The binder covers a surface made largely of loops on an immunity protein 35 domain-containing protein from Stappiaceae. One stretch of loop is rich in proline and glycine, another presents threonine, serine, leucine and proline, and phenylalanines and basic side chains lie alongside them.

Target sequence: MDIVTAQQAEKYIADEVLTQSSHDFVIQRDKTLPRPFGFVVFYTTREFVRTGNPTAQVPGAGPVIVMRNGEIVPLTTSLPPAKAIQRFEEEWLKAKGAPKR

Starting design, a 91-residue minibinder: GLEDADFESMSDEELREAARELKKEYRDYATPYIIIVALQAILEGEEDKAIEYGEKAVELASKAPDNEENEFMRRLYRVFEPRFLRVKEAR

A model of the two together, with the target as the first chain:
Amino acid sequence: MDIVTAQQAEKYIADEVLTQSSHDFVIQRDKTLPRPFGFVVFYTTREFVRTGNPTAQVPGAGPVIVMRNGEIVPLTTSLPPAKAIQRFEEEWLKAKGAPKR
Amino acid sequence: GLEDADFESMSDEELREAARELKKEYRDYATPYIIIVALQAILEGEEDKAIEYGEKAVELASKAPDNEENEFMRRLYRVFEPRFLRVKEAR
């Protein structure tokens, strides 16, 4: 599978992740980040987008990495999003150069 | 950065400043964000928000797996919880 556009990544997350949840999640399309490995897609509840009220948030919302091959990797919350993305990308670059075993 | 901070060693004034910065950085996460804004409300004396956000923080934190990805959230929770309990008891 080739995920090559932000729209493809967003649709893939909507179809594969959001449909599996009982929560009313929406993709925050203005936040999608293109990266060398693929995309970072952001989603949260419609109510949080509408109101900004932090009590509208639920577990499982947040940024998710979508690889070009369709692999989905939740972003670690141990770091701020920008640093978490950078760390994932650095590790991805190392693995990309690693010999196959 | 504040992701590595020892929150338990901080004064309430230091925690107040840290919460302001963390709020900007963690807006896109659910559980850390609610804990941060609840702690901020407590430290700024905003009692109604402290109760509302704090109850939600307890709910979301109780659902978080005990794993490495949630270690930052748990460090925040450790300084949040005793202050939240004091606010609830003062009512």

At the start, a binder loop carrying D28 and Y29 lies against target K31, F42, P63 and the T76–P81 segment, while binder helices 2 and 3 cover target F48 and the P54–P59 loop. Each mutant is made from, and compared with, the best design so far, called the template. All structures and effects on binding are computed rather than measured, and may be in error.

The edit E68->Q removes the charge from a binder loop residue that has no lasting contact with the target. It is predicted neither to help nor to hurt binding. The glutamine also stays clear of the target, which suggests that this charge matters little, and the template is unchanged.

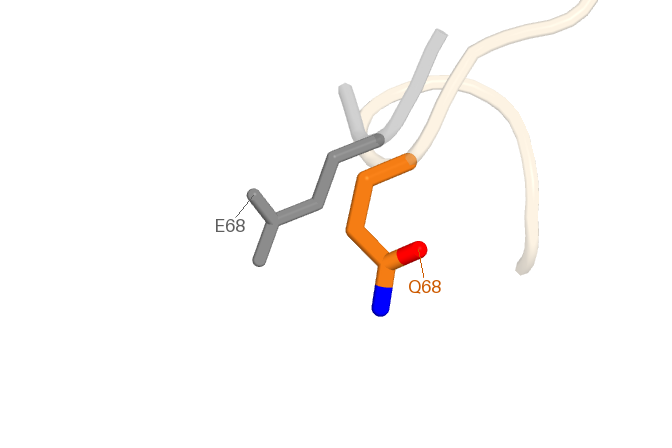
Binder E68->Q, with the old side chain in gray and the new one in orange; target residues, blue in close-ups, are here too distant to be drawn. Here and below, any dashes link polar atoms that lie close in one sampled model; the text goes by what most predictions agree on, which may be fewer bonds.

In binder helix 2, P32->E replaces a proline that makes no consistent contact with the target. After this edit, the binder is expected to hold the target more tightly than the template does. E32 forms a hydrogen bond to target T77, while binder D28 gains contact with target P63 and binder E69 a hydrogen bond to target T76. The carboxylate probably helps by giving the threonine an acceptor that a proline side chain cannot offer. The edit is carried forward.

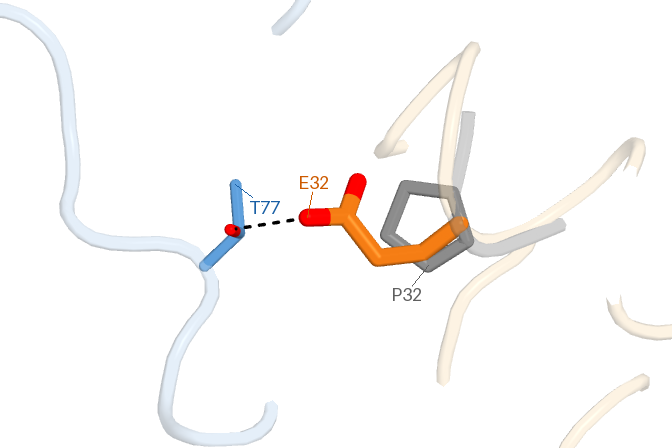
Binder P32->E beside target T77.

Y33->L changes the neighbouring binder residue, whose ring rests on target F48 and P54. Computed binding is about the same. The leucine keeps P54 but loses F48, and contacts also lapse between binder E25, R27 and D28 and target P80, F48 and P63, respectively. A nonpolar side chain that reaches the proline seems sufficient here, but leucine brings no advantage, so Y33 stays.

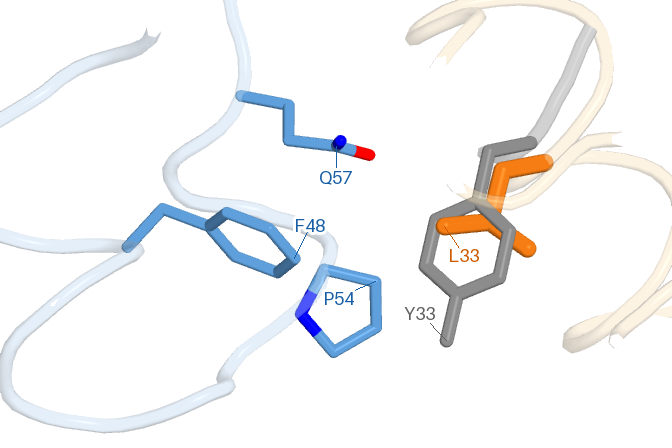
Binder Y33->L with target F48, P54 and Q57.

E25->D shortens an acidic side chain in binder helix 1 that lies against target P80. The edit is predicted to help binding. D25 only grazes target P80 and P81, and binder E3 loses contact with target L79, so the contacts do not explain the gain. This mutant becomes the template.

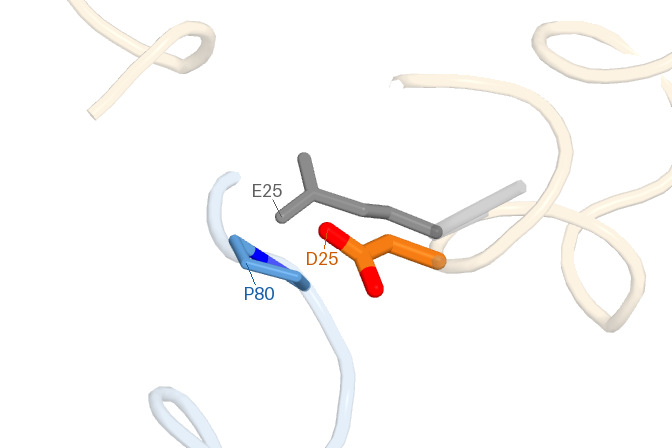
Binder E25->D near target P80.

D25->N turns that aspartate, in marginal contact with target P80 and P81, into a neutral amide of similar size. In the model, the binder now holds on more loosely than the template. N25 skims the same prolines and binder E32 gains packing against target T77, but binder R27 loses its backbone hydrogen bond to target Q57, and binder A30 parts from target V58 and P59. Since the shape hardly changes, the negative charge may be useful here even without a salt bridge. D25 is retained.

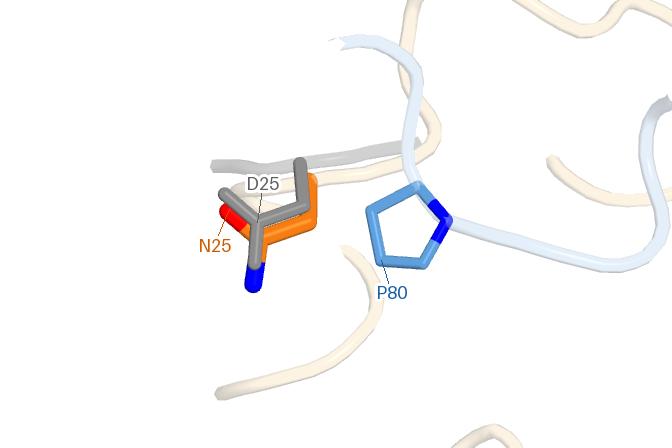
Binder D25->N near target P80.

E69->M replaces a binder loop glutamate that rests on target T76 and hydrogen-bonds to T76 and T77, including the T77 backbone. The computed result is weaker binding. Methionine makes only glancing contact with target T77 and S78. Its thioether is a poor hydrogen-bond acceptor, and probably cannot substitute for a carboxylate against this polar stretch. The template keeps E69.

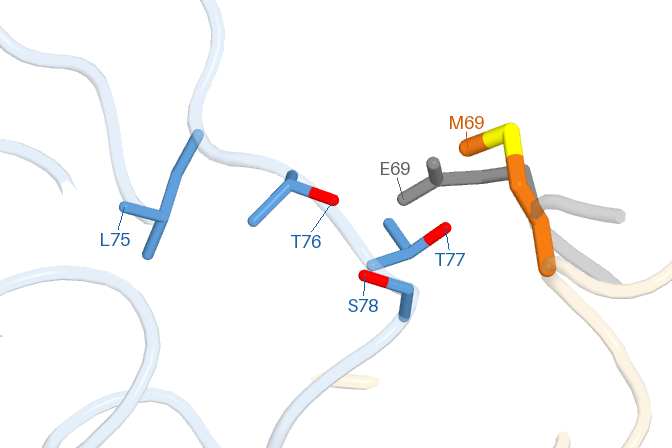
Binder E69->M with target L75, T76, T77 and S78.

D28->L alters the binder loop residue that forms a salt bridge with target K31 and touches target F42. The edit is predicted to hurt binding severely. Leucine still meets F42, and binder E3 regains target L79, but the link to K31 is gone. The likely cost is that a purely nonpolar side chain offers nothing to the lysine's amino group. The edit is dropped.

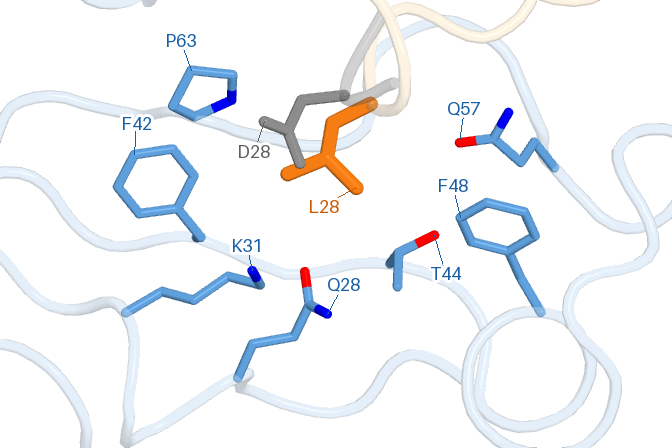
Binder D28->L among target residues including K31, F42 and P63.

Y29->D replaces a binder loop tyrosine that nestles among target P63, T77, P80 and P81 and hydrogen-bonds to the backbone of target T76 and L79. After this edit, the binder is expected to hold on far more loosely than the template. The mutant cannot be placed reliably on the target, so its contacts are unknown. Presumably aspartate both removes the ring's packing and brings a charge into a proline-lined site poorly suited to it. Y29 is kept.

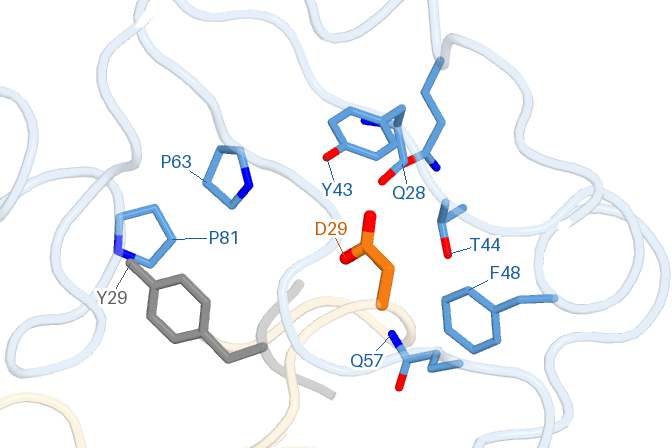
Binder Y29->D, overlaid on the template's pose, with target residues including F48, Q57, P63 and P81.

E69->N puts a shorter, neutral side chain in place of the binder glutamate that hydrogen-bonds to target T76 and T77. Binding is computed to be weaker. N69 only just reaches T77. Elsewhere the contacts shift both ways: for example, binder K56 gains a hydrogen bond to the backbone of target T55, while binder R27 loses its bond to target Q57. Taken with the methionine mutant, this suggests that the position needs glutamate's combination of reach and charge, and that polarity alone is insufficient. E69 remains.

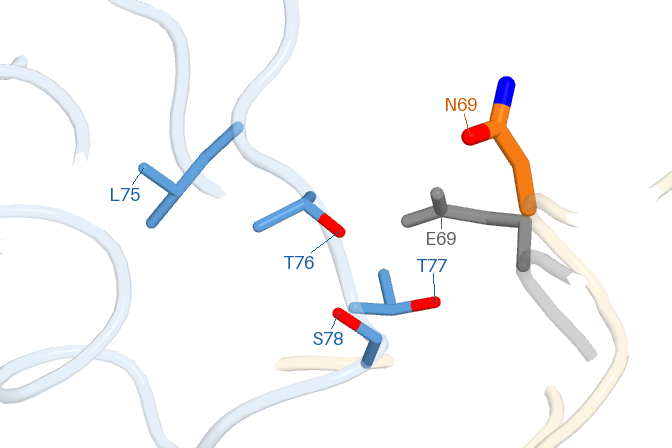
Binder E69->N alongside target L75, T76, T77 and S78.

In binder helix 3, L60->F enlarges a residue that sits against target P59. The edit is predicted to help binding. Phenylalanine keeps P59 and extends to target Q57, although binder A30 loses target V58 and P59, and binder E69 loses its hydrogen bond to the target T77 backbone. Aromatic rings pack well against proline, and broader coverage of this loop plausibly outweighs those losses. F60 joins the template.

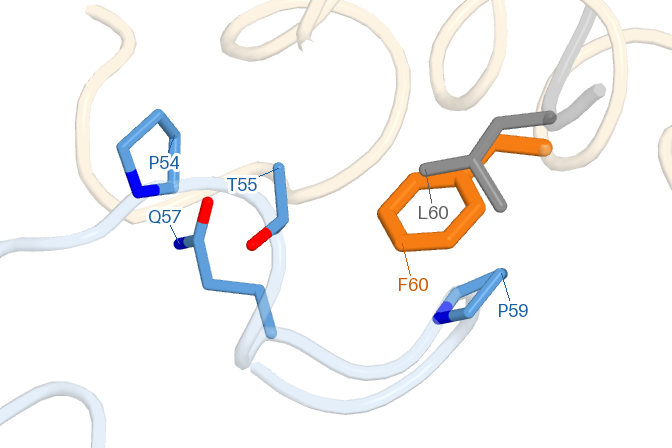
Binder L60->F with target P54, T55, Q57 and P59.

K63->L, a turn further along the same helix, replaces a lysine that brushes target P59. The modelled binder holds on about as tightly as the template. Leucine's contact with P59 is equally slight, so the position is probably too peripheral for added hydrophobicity to pay. The edit is not adopted.

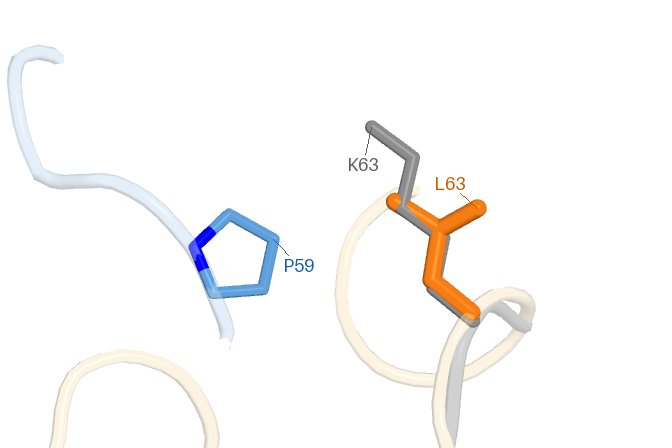
Binder K63->L near target P59.

V37->W introduces an indole in binder helix 2, where valine touches target P54. Computed binding is much weaker. Tryptophan still touches P54, and binder A30 gains contacts with target F48, P54 and Q57. However, binder Y29 loses target P80 and its hydrogen bond to the L79 backbone, and binder E32 loses its bond to target T77. The extra bulk appears to shift the binder, disturbing its hold on the target's other loop. V37 stays.

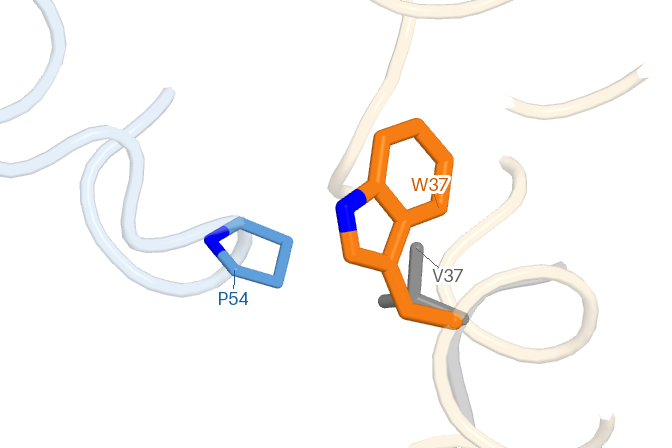
Binder V37->W beside target P54.

D28->E lengthens the binder aspartate, which in the current template pairs with target K31 and contacts target F42 and P63. This is predicted neither to improve nor to impair binding. Glutamate preserves both the salt bridge and the packing, so the site apparently has room for an extra methylene. The template keeps D28.

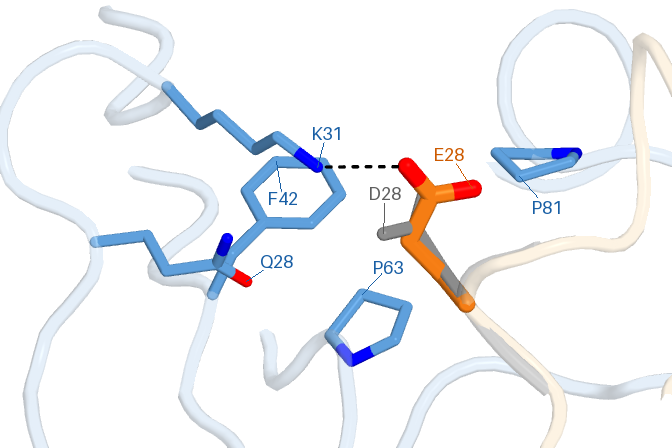
Binder D28->E with target Q28, K31, F42, P63 and P81.

Y29->S keeps a hydroxyl but removes the ring from the binder tyrosine that spans target P63 and the T76–P81 segment. After this edit, the binder is expected to hold on more loosely than the template. Serine retains only a faint contact with target P81 and no hydrogen bond to the target backbone. Binder R27, D28 and E32 also lose interactions with target F48, P63 and T77, respectively, though binder E69 gains hydrogen bonding to T77. As with aspartate, the side chain is probably too short to fill the site or reach the backbone. The edit is discarded.

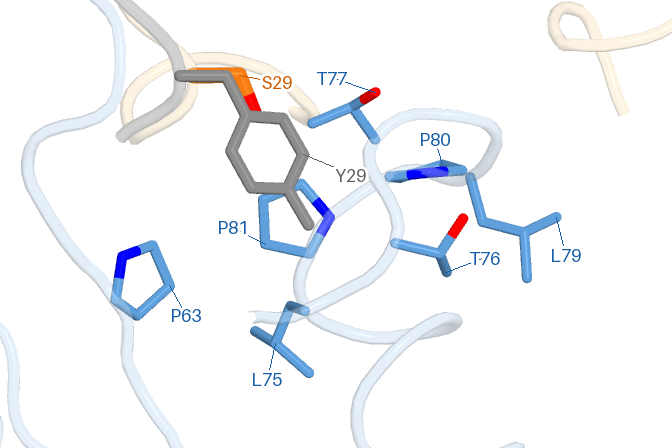
Binder Y29->S with target P63, L75, T76, T77, L79, P80 and P81.

A30->L enlarges an alanine in binder helix 2 that lies against target Q57. The computed outcome is far weaker binding. No dependable arrangement of the complex emerges, so new contacts cannot be assigned. A reasonable inference is that the helix approaches the target loop too closely here to admit a leucine. A30 is retained.

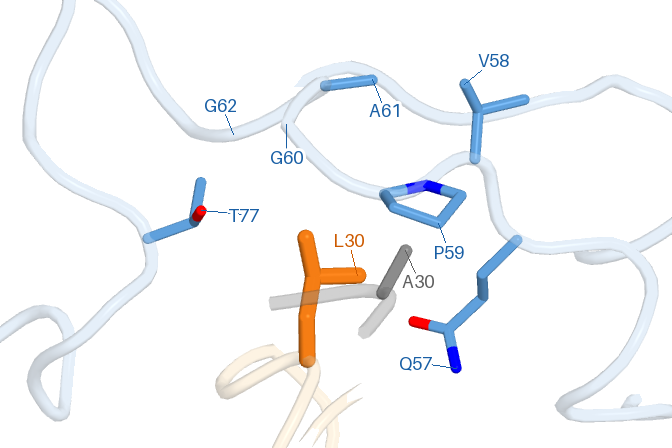
Binder A30->L with target Q57 through G62 and T77.

D28->Y places an aromatic side chain where the binder aspartate meets target K31, F42 and P63. The prediction is that this neither helps nor hurts binding. Tyrosine hydrogen-bonds to K31 and lies against K31, F42 and P63, while binder R27 loses its backbone hydrogen bond to target Q57. Set beside the leucine and glutamate mutants, this suggests that the lysine needs a polar partner, which need not be charged. D28 stays in the template.

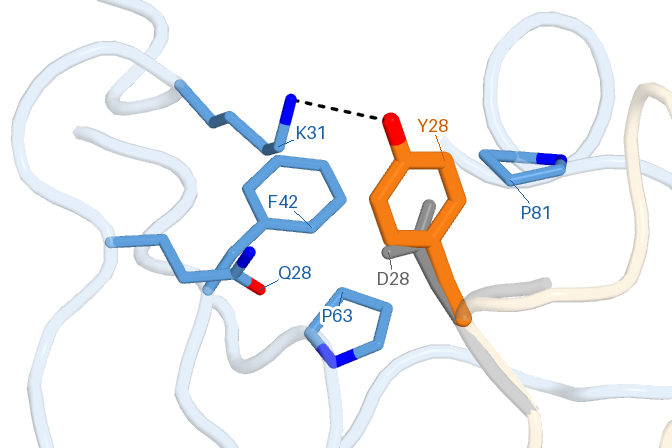
Binder D28->Y with target Q28, K31, F42, P63 and P81.

In binder helix 4, M73->R replaces a methionine with no persistent target contact. After this edit, the binder is predicted to hold the target more tightly than the template does. Arginine itself only skims target T77. However, binder Y29 gains contact with target L75 and T76, and binder A30 forms a backbone-to-backbone hydrogen bond with target A61, while the bond from binder R27 to target Q57 is lost. The benefit may therefore be indirect, arising from closer seating of Y29 and A30. The edit is kept.

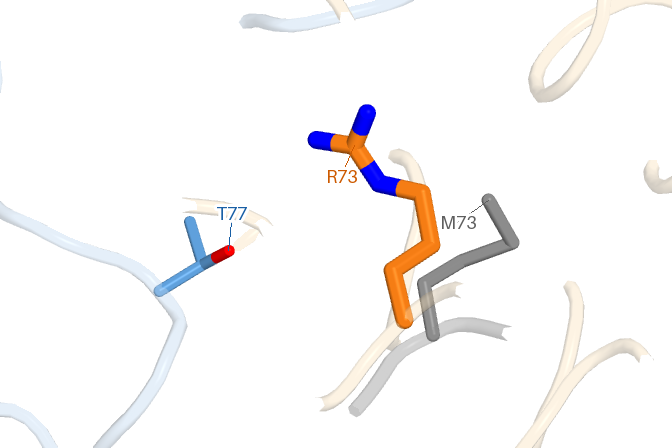
Binder M73->R near target T77.

The best design overall combines P32->E, E25->D, L60->F and M73->R. It is predicted to bind far better than the starting design, and its interface is modelled with confidence.

Final sequence: GLEDADFESMSDEELREAARELKKDYRDYATEYIIIVALQAILEGEEDKAIEYGEKAVEFASKAPDNEENEFRRRLYRVFEPRFLRVKEAR

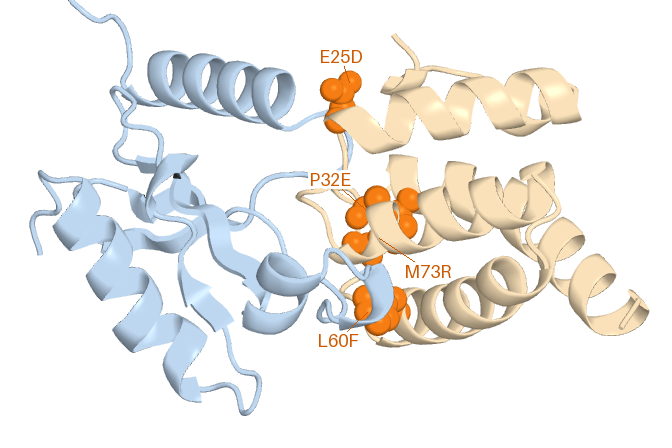
The whole final complex, with the target in pale blue, the binder in pale orange and the side chains that differ from the start as orange spheres.

Against this target, the predictions favor a binder anchored by a tyrosine at position 29, with its ring among target P63, P80 and P81 and its hydroxyl reaching the backbone of T76 and L79. On one side, binder position 28 does best with a polar partner for target K31 that also touches F42; aspartate, glutamate and tyrosine serve about equally. On the other, a small residue, alanine, suits position 30 next to target Q57 and A61. Glutamates at binder positions 32 and 69 are favored as hydrogen-bond partners for the target's T76–T77 pair.

The target's P54–P59 loop favors nonpolar cover sized to the space: valine at binder position 37, tyrosine or leucine at 33, and phenylalanine at 60. Binder D25 and R73 are also preferred despite making little direct contact, whereas the edits tried at 63 and 68 make no clear difference. The predictions argue against a short side chain at 29 or the loss of the carboxylate at 25 or 69, and most strongly against aspartate at 29, a purely nonpolar residue at 28, and added bulk at 30 or 37.